The target was an SCP-2 sterol transfer family protein from Actinomycetota.

Target sequence: MSTADTKALIAQVITGFQQEVPALQKLKLVFELELRGRGDIQLFRVEVPGPKITRDIASDAKVRLSVPRAEFNELAKDNTIRHWREQFQVGHVTASGPPEILKLIANVVLKQDERTRTRRLSARNSAA

Starting minibinder: SDEIEEMVEAMEAMDDPDEKEAAFERIRDRILERGGGPNAYMQIFMIALFAEASIEEARRRRAQ

Backbone model:
Amino acid sequence: MSTADTKALIAQVITGFQQEVPALQKLKLVFELELRGRGDIQLFRVEVPGPKITRDIASDAKVRLSVPRAEFNELAKDNTIRHWREQFQVGHVTASGPPEILKLIANVVLKQDERTRTRRLSARNSAA
Amino acid sequence: SDEIEEMVEAMEAMDDPDEKEAAFERIRDRILERGGGPNAYMQIFMIALFAEASIEEARRRRAQ
Repeated sequence: MSTADTKALIAQVITGFQQEVPALQKLKLVFELELRGRGDIQLFRVEVPGPKITRDIASDAKVRLSVPRAEFNELAKDNTIRHWREQFQVGHVTASGPPEILKLIANVVLKQDERTRTRRLSARNSAA
Repeated sequence: SDEIEEMVEAMEAMDDPDEKEAAFERIRDRILERGGGPNAYMQIFMIALFAEASIEEARRRRAQ
């Protein structure tokens, strides 16, 4: 699979998540994606929301995701949050980075749920 | 059995979007009680993506 084909596959995966979870459009992040093959490693700089993918050292990335290439290809074919979550659970997909940055990333989805917070505040104000 | 996975499955099975949201908050808190590290925050993030999709689907069903 060519570098161009791999970039397209990464973009397809990310776009799929952005479509399933519209709140992700507000996550602005650069991360490094490591794809582990047999005897080689490919590194990609991934900028979201874009997405913009380059075959480059991601010196500005705070977070790295590491995935076996064969596993990545299978996840892309049936690209669901459930399948990715399961691969994190069993340890096939791993992440690393400063805890402060990972905490901020984890909280972005919660902050982007303003519809729910606004509805709860409105319901409270109306219940008098 | 994995307690977190059981909690996620229970959240998915709920019909009420407000109950799902409360369930997510309990899952987050449970993961952090077991230890806050890089993997914990990434696990919370992946579960939050799943919960947001599940909550939005429940809202759509409720609105019909």

Every structure and every change in binding here was computed rather than measured.

We began with E5R/Y41N in the binder, and predicted binding weakened sharply relative to the start. On the binder's first helix, E5 had formed a salt bridge with target R85, and on its third, Y41 had rested against target L102 and K103. The variant could not be placed reliably. Charge repulsion and the missing ring were both plausible causes, and we could not separate them.

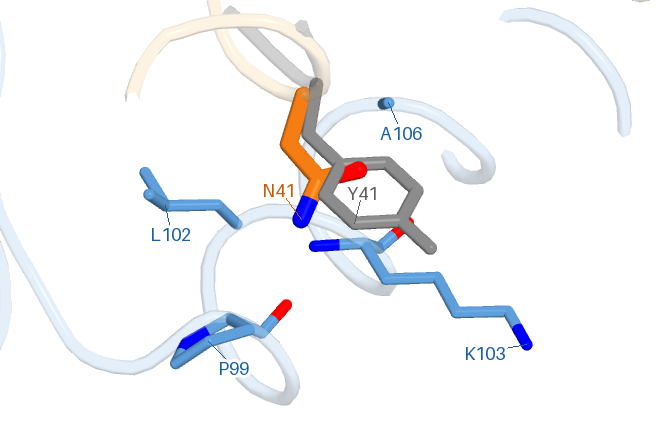
Y41N laid onto the earlier pose, with the old side chain gray, the new one orange, and target P99, L102, K103 and A106 blue. Throughout, dashed lines are the polar contacts of just the one model drawn; the text counts only contacts that most of the models share.

In round two, the expected effect of E21I on affinity was strongly detrimental. E21, on the binder's second helix, had sat near the like charge of target D113, so you might have expected its removal to help. Yet no convincing complex emerged, a result that contact did not explain.

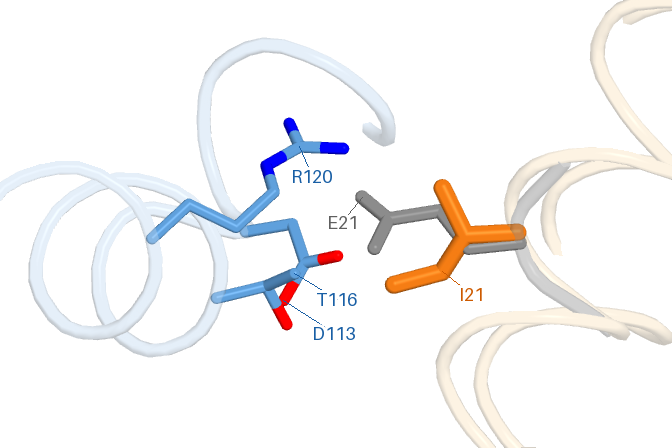
E21I laid onto the earlier pose, with target D113, T116 and R120.

Round three's F50D left the modelled hold on the target tighter, and this variant became the running best. The phenylalanine, on the binder's third helix, had leaned on target I81. Aspartate kept that contact and added a salt bridge to target R85, which probably outweighed the loss of packing between binder F45 and target V109.

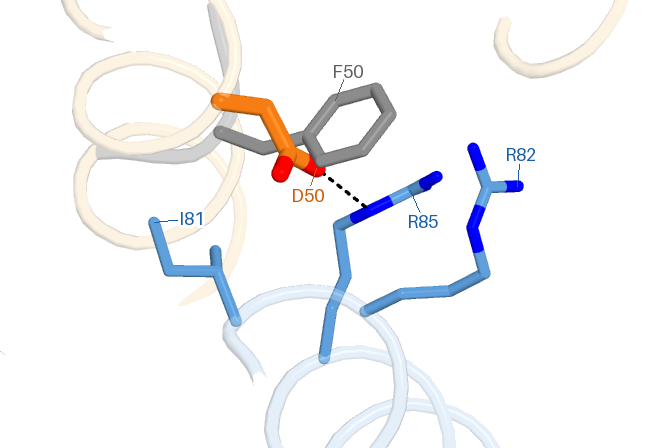
F50D beside target I81, R82 and R85.

With A48L in round four, predicted binding fell far below the running best. This third-helix alanine had only grazed target A106, V109 and L110. Leucine pressed against the latter two, but binder I44 lost target A106, and several charged contacts shifted. The extra bulk may have nudged the helix out of place.

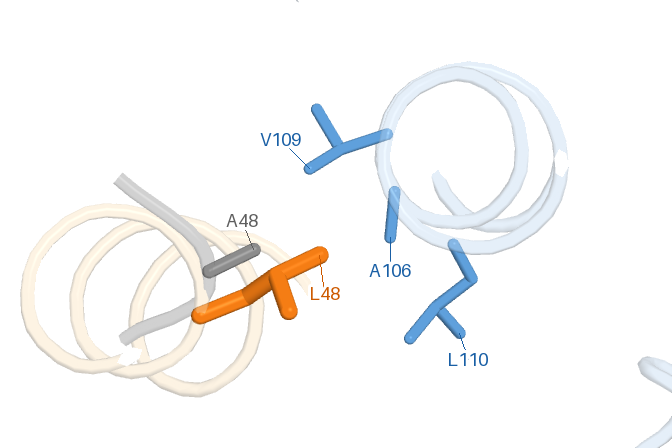
A48L beside target A106, V109 and L110.

Round five tried M42W, and its computed effect on affinity was very harmful. The methionine, also on the third helix, had touched target F88 and A95, and tryptophan reached V63, L65 and L102 as well. Although binder F45 regained target V109, binder P38 and I44 came away from target L102 and A106. The large ring seemed to make its contacts at its neighbours' expense.

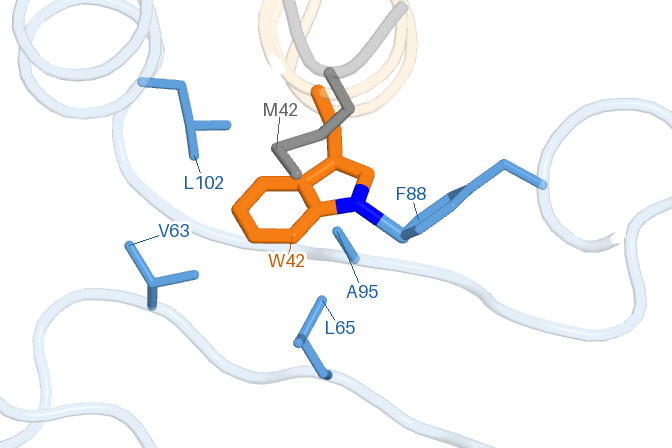
M42W among target V63, L65, F88, A95 and L102.

In round six, L49F left the predicted grip far looser. Binder L49 had nestled among target V21, L24, I81 and V109, and the variant had no dependable pose. Since phenylalanine is hydrophobic too, the likely difficulty was fitting a broad, rigid ring into that patch.

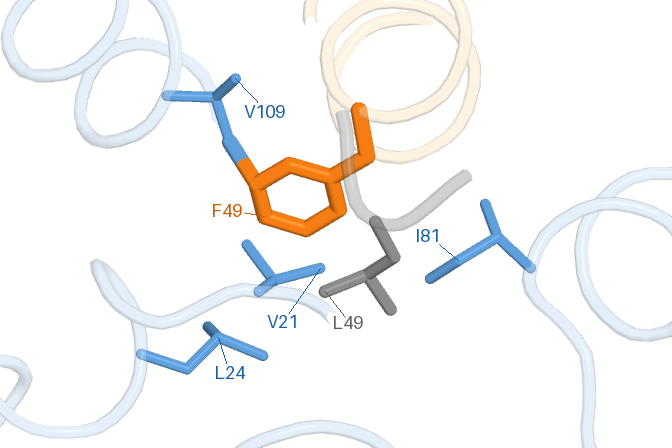
L49F with target V21, L24, I81 and V109.

Round seven brought E52S, which greatly weakened modelled binding. Binder E52, a turn further along the helix, had lain against target V21 and V109, whereas serine reached only V109. Glutamate has a short hydrocarbon stem beneath its charge, and that stem may have supplied useful packing.

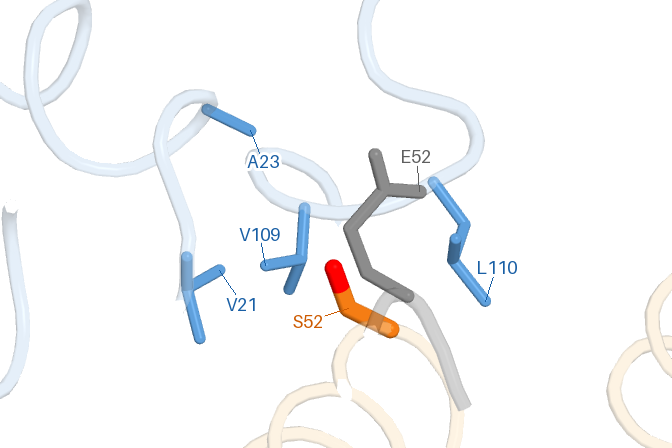
E52S near target V21, A23, V109 and L110.

For E5D, in round eight, the expected effect on affinity was beneficial, and it joined F50D in the running best. The shorter acid kept the salt bridge to target R85, but gave up a hydrogen bond to target Q89 and approached the like charge of target E86. Those contacts did not account for the gain.

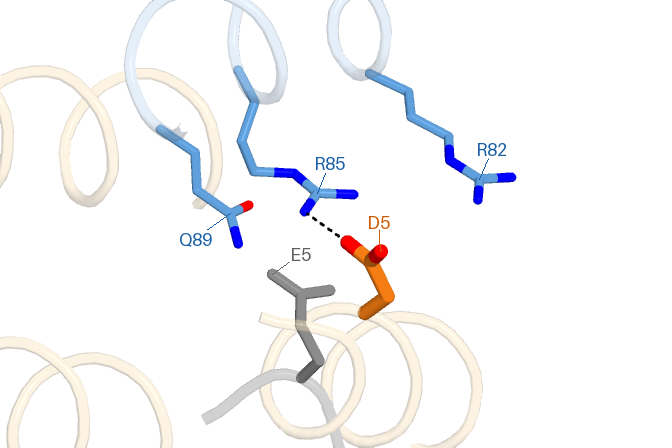
E5D with target R82, R85 and Q89.

Round nine, E25Q/E52D, left the computed hold looser than that of the running best. Binder position 25, on the second helix, just brushed target Q112 before and after. At binder position 52, aspartate kept target V21 and V109 but exchanged A23, which the glutamate by then touched, for L110. Shorter reach might have mattered again, though neither substitution was tested alone.

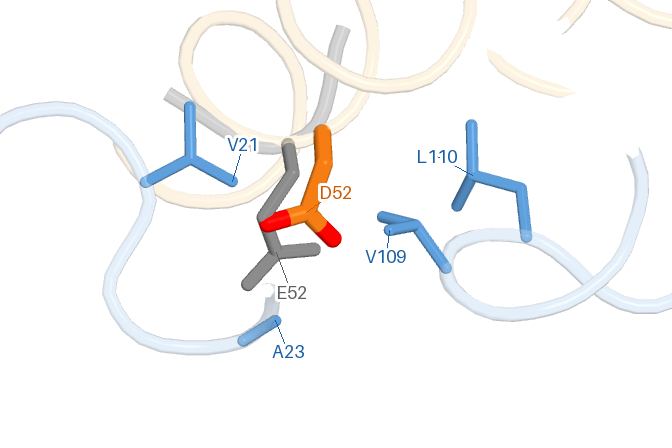
E52D with target V21, A23, V109 and L110.

In round ten, R28Q weakened predicted binding severely. The arginine, on the binder's second helix, had made only glancing contact with target N107, while glutamine settled against target L110. The substitution removed a positive charge, but the contacts offered no clear reason for so large a loss.

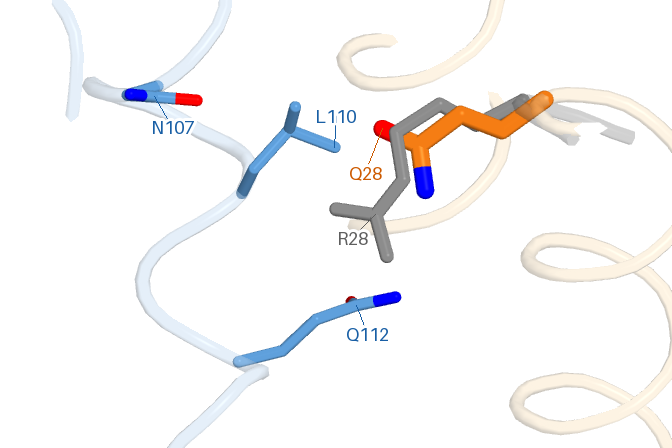
R28Q near target N107, L110 and Q112.

Round eleven returned to A48L, now alongside E5D, and the modelled effect on affinity was again strongly detrimental. Where alanine had skimmed the surface, leucine bore on target A106 and V109. Binder D5 gained a hydrogen bond to target Q89, but binder E52 lost target A23, and binder I44 once more lost target A106. That repetition supported the idea of crowding.

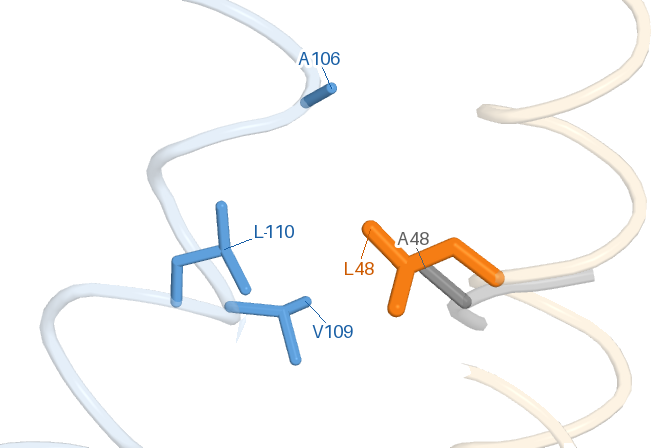
A48L with target A106, V109 and L110.

In round twelve, F24Y/I47V left the predicted hold tighter, and both substitutions were carried forward. On the binder's second helix, tyrosine preserved the ring's contact with target L110. On its third, valine scarcely reached target R85, where isoleucine had packed. Meanwhile, binder D2 gained a hydrogen bond to target Q89, and binder D5 gained packing and a salt bridge with target R82. Those polar links may have driven the improvement, but neither substitution could take sole credit.

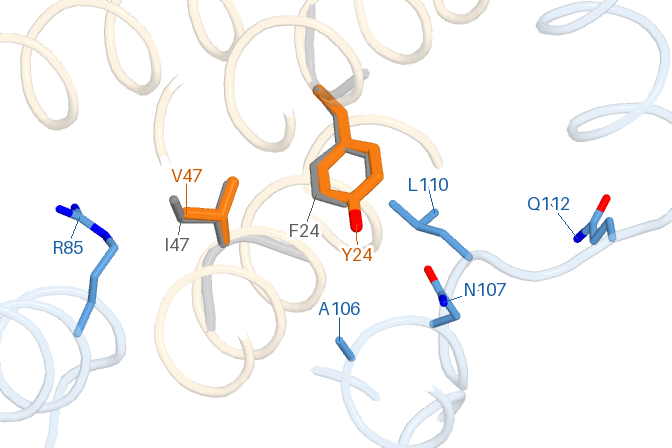
F24Y/I47V with target R85, A106, N107, L110 and Q112.

Round thirteen paired L49Y/R59Q, and computed binding weakened greatly, with no trustworthy placement of the binder. Binder R59, late in the third helix, had no lasting target contact in the running best, whereas binder L49 had occupied its hydrophobic patch. After L49F, another ring was the natural suspect, although R59Q could have contributed.

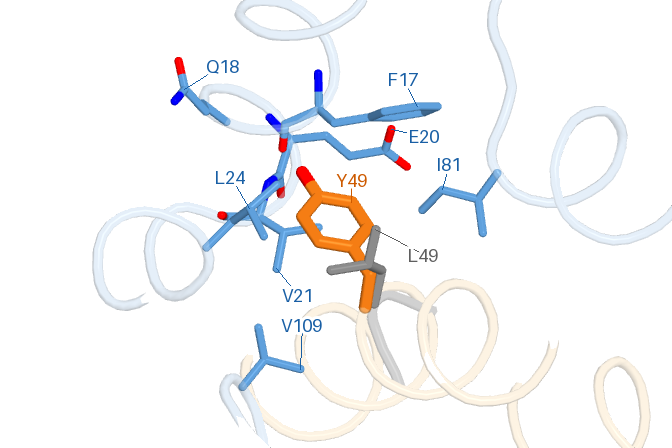
L49Y laid onto the earlier pose, amid target residues including V21, L24, I81 and V109.

The expected effect of E25M/Q43N, in round fourteen, was detrimental. Binder E25 had lacked a steady partner, and methionine found target R117. On the binder's third helix, Q43 had spanned target R85, F88 and Q89, and asparagine lost R85. Elsewhere, binder V8 and M42 gained packing on target R85 and A95, while binder D5 and N39 lost theirs on target R82 and F88. This mixed exchange singled out neither substitution.

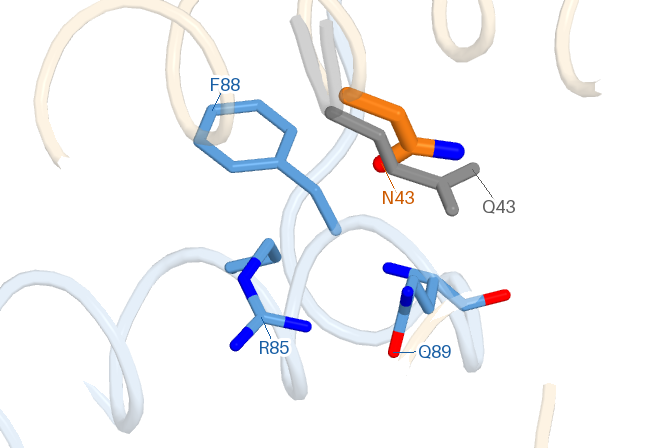
Q43N beside target R85, F88 and Q89.

In round fifteen, L49K left the modelled grip much looser, and the bound arrangement became uncertain. Leucine had offered plain hydrocarbon to target V21, L24, I81 and V109. Lysine would have had to bury a charge there, presumably at a heavy cost.

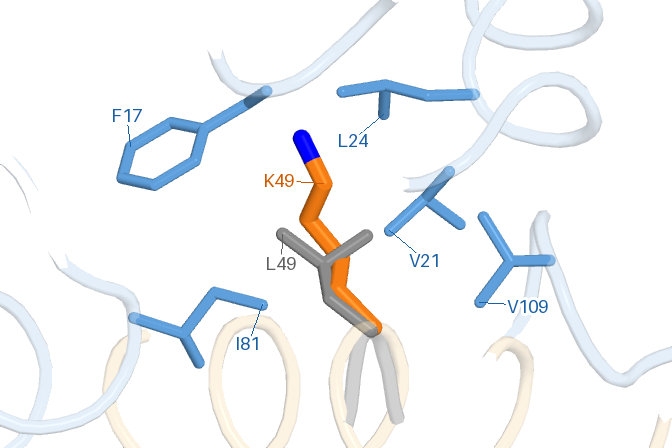
L49K laid onto the earlier pose, with target F17, V21, L24, I81 and V109.

Round sixteen tested R28Q/Y41D, and predicted binding dropped far below the running best. Binder R28 had no consistent target contact by then, while binder Y41 had covered target L102, K103 and A106. No reliable complex was obtained. A small acid probably suited that largely nonpolar surface poorly, but R28Q had already been costly alone, so Y41D could not simply be blamed.

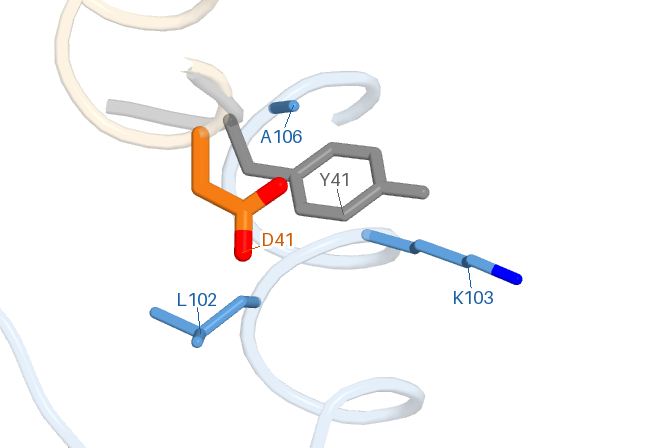
Y41D laid onto the earlier pose, with target L102, K103 and A106.

The best of the series was therefore the round twelve variant, E5D/F24Y/I47V/F50D. It was predicted to bind far better than the start, with a confidently modelled interface.

Final sequence: SDEIDEMVEAMEAMDDPDEKEAAYERIRDRILERGGGPNAYMQIFMVALDAEASIEEARRRRAQ

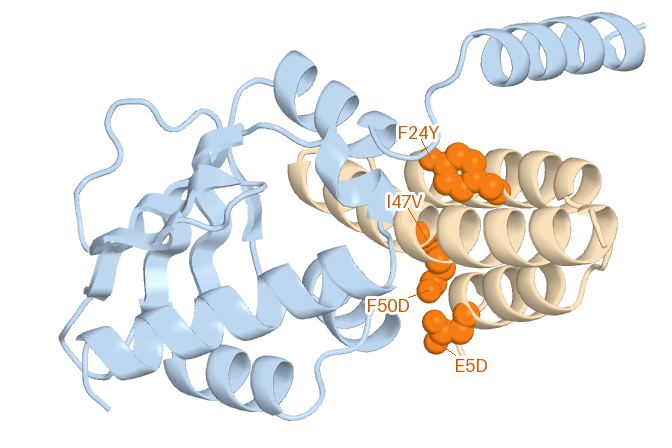
The whole final complex, with the target pale blue, the binder pale orange, and the side chains of E5D/F24Y/I47V/F50D as orange spheres.

So what did this target want? The predictions favored a hydrophobic face on the binder's third helix, with Y41, M42, I44, F45, M46 and L49 covering a surface that included target L24, I81, F88, L102 and A106. Fit appeared to matter more than bulk: they preferred leucine at 49, methionine at 42, a small alanine at 48 and the reach of glutamate at 52. Binder F45 and M46 made broad contacts but were never varied.

Around that face, the predictions favored aspartate at binder positions 5 and 50, near target R82 and R85, although D50 no longer showed its salt bridge in the final model and lay near target E20. They also favored binder Y24 and V47 as a pair, and keeping binder E21 and R28 for reasons the contacts left open. What they argued against was a ring or a positive charge at 49, extra bulk at 42 or 48, a shorter side chain at 52 and, on the evidence of paired substitutions only, a small polar residue at 41.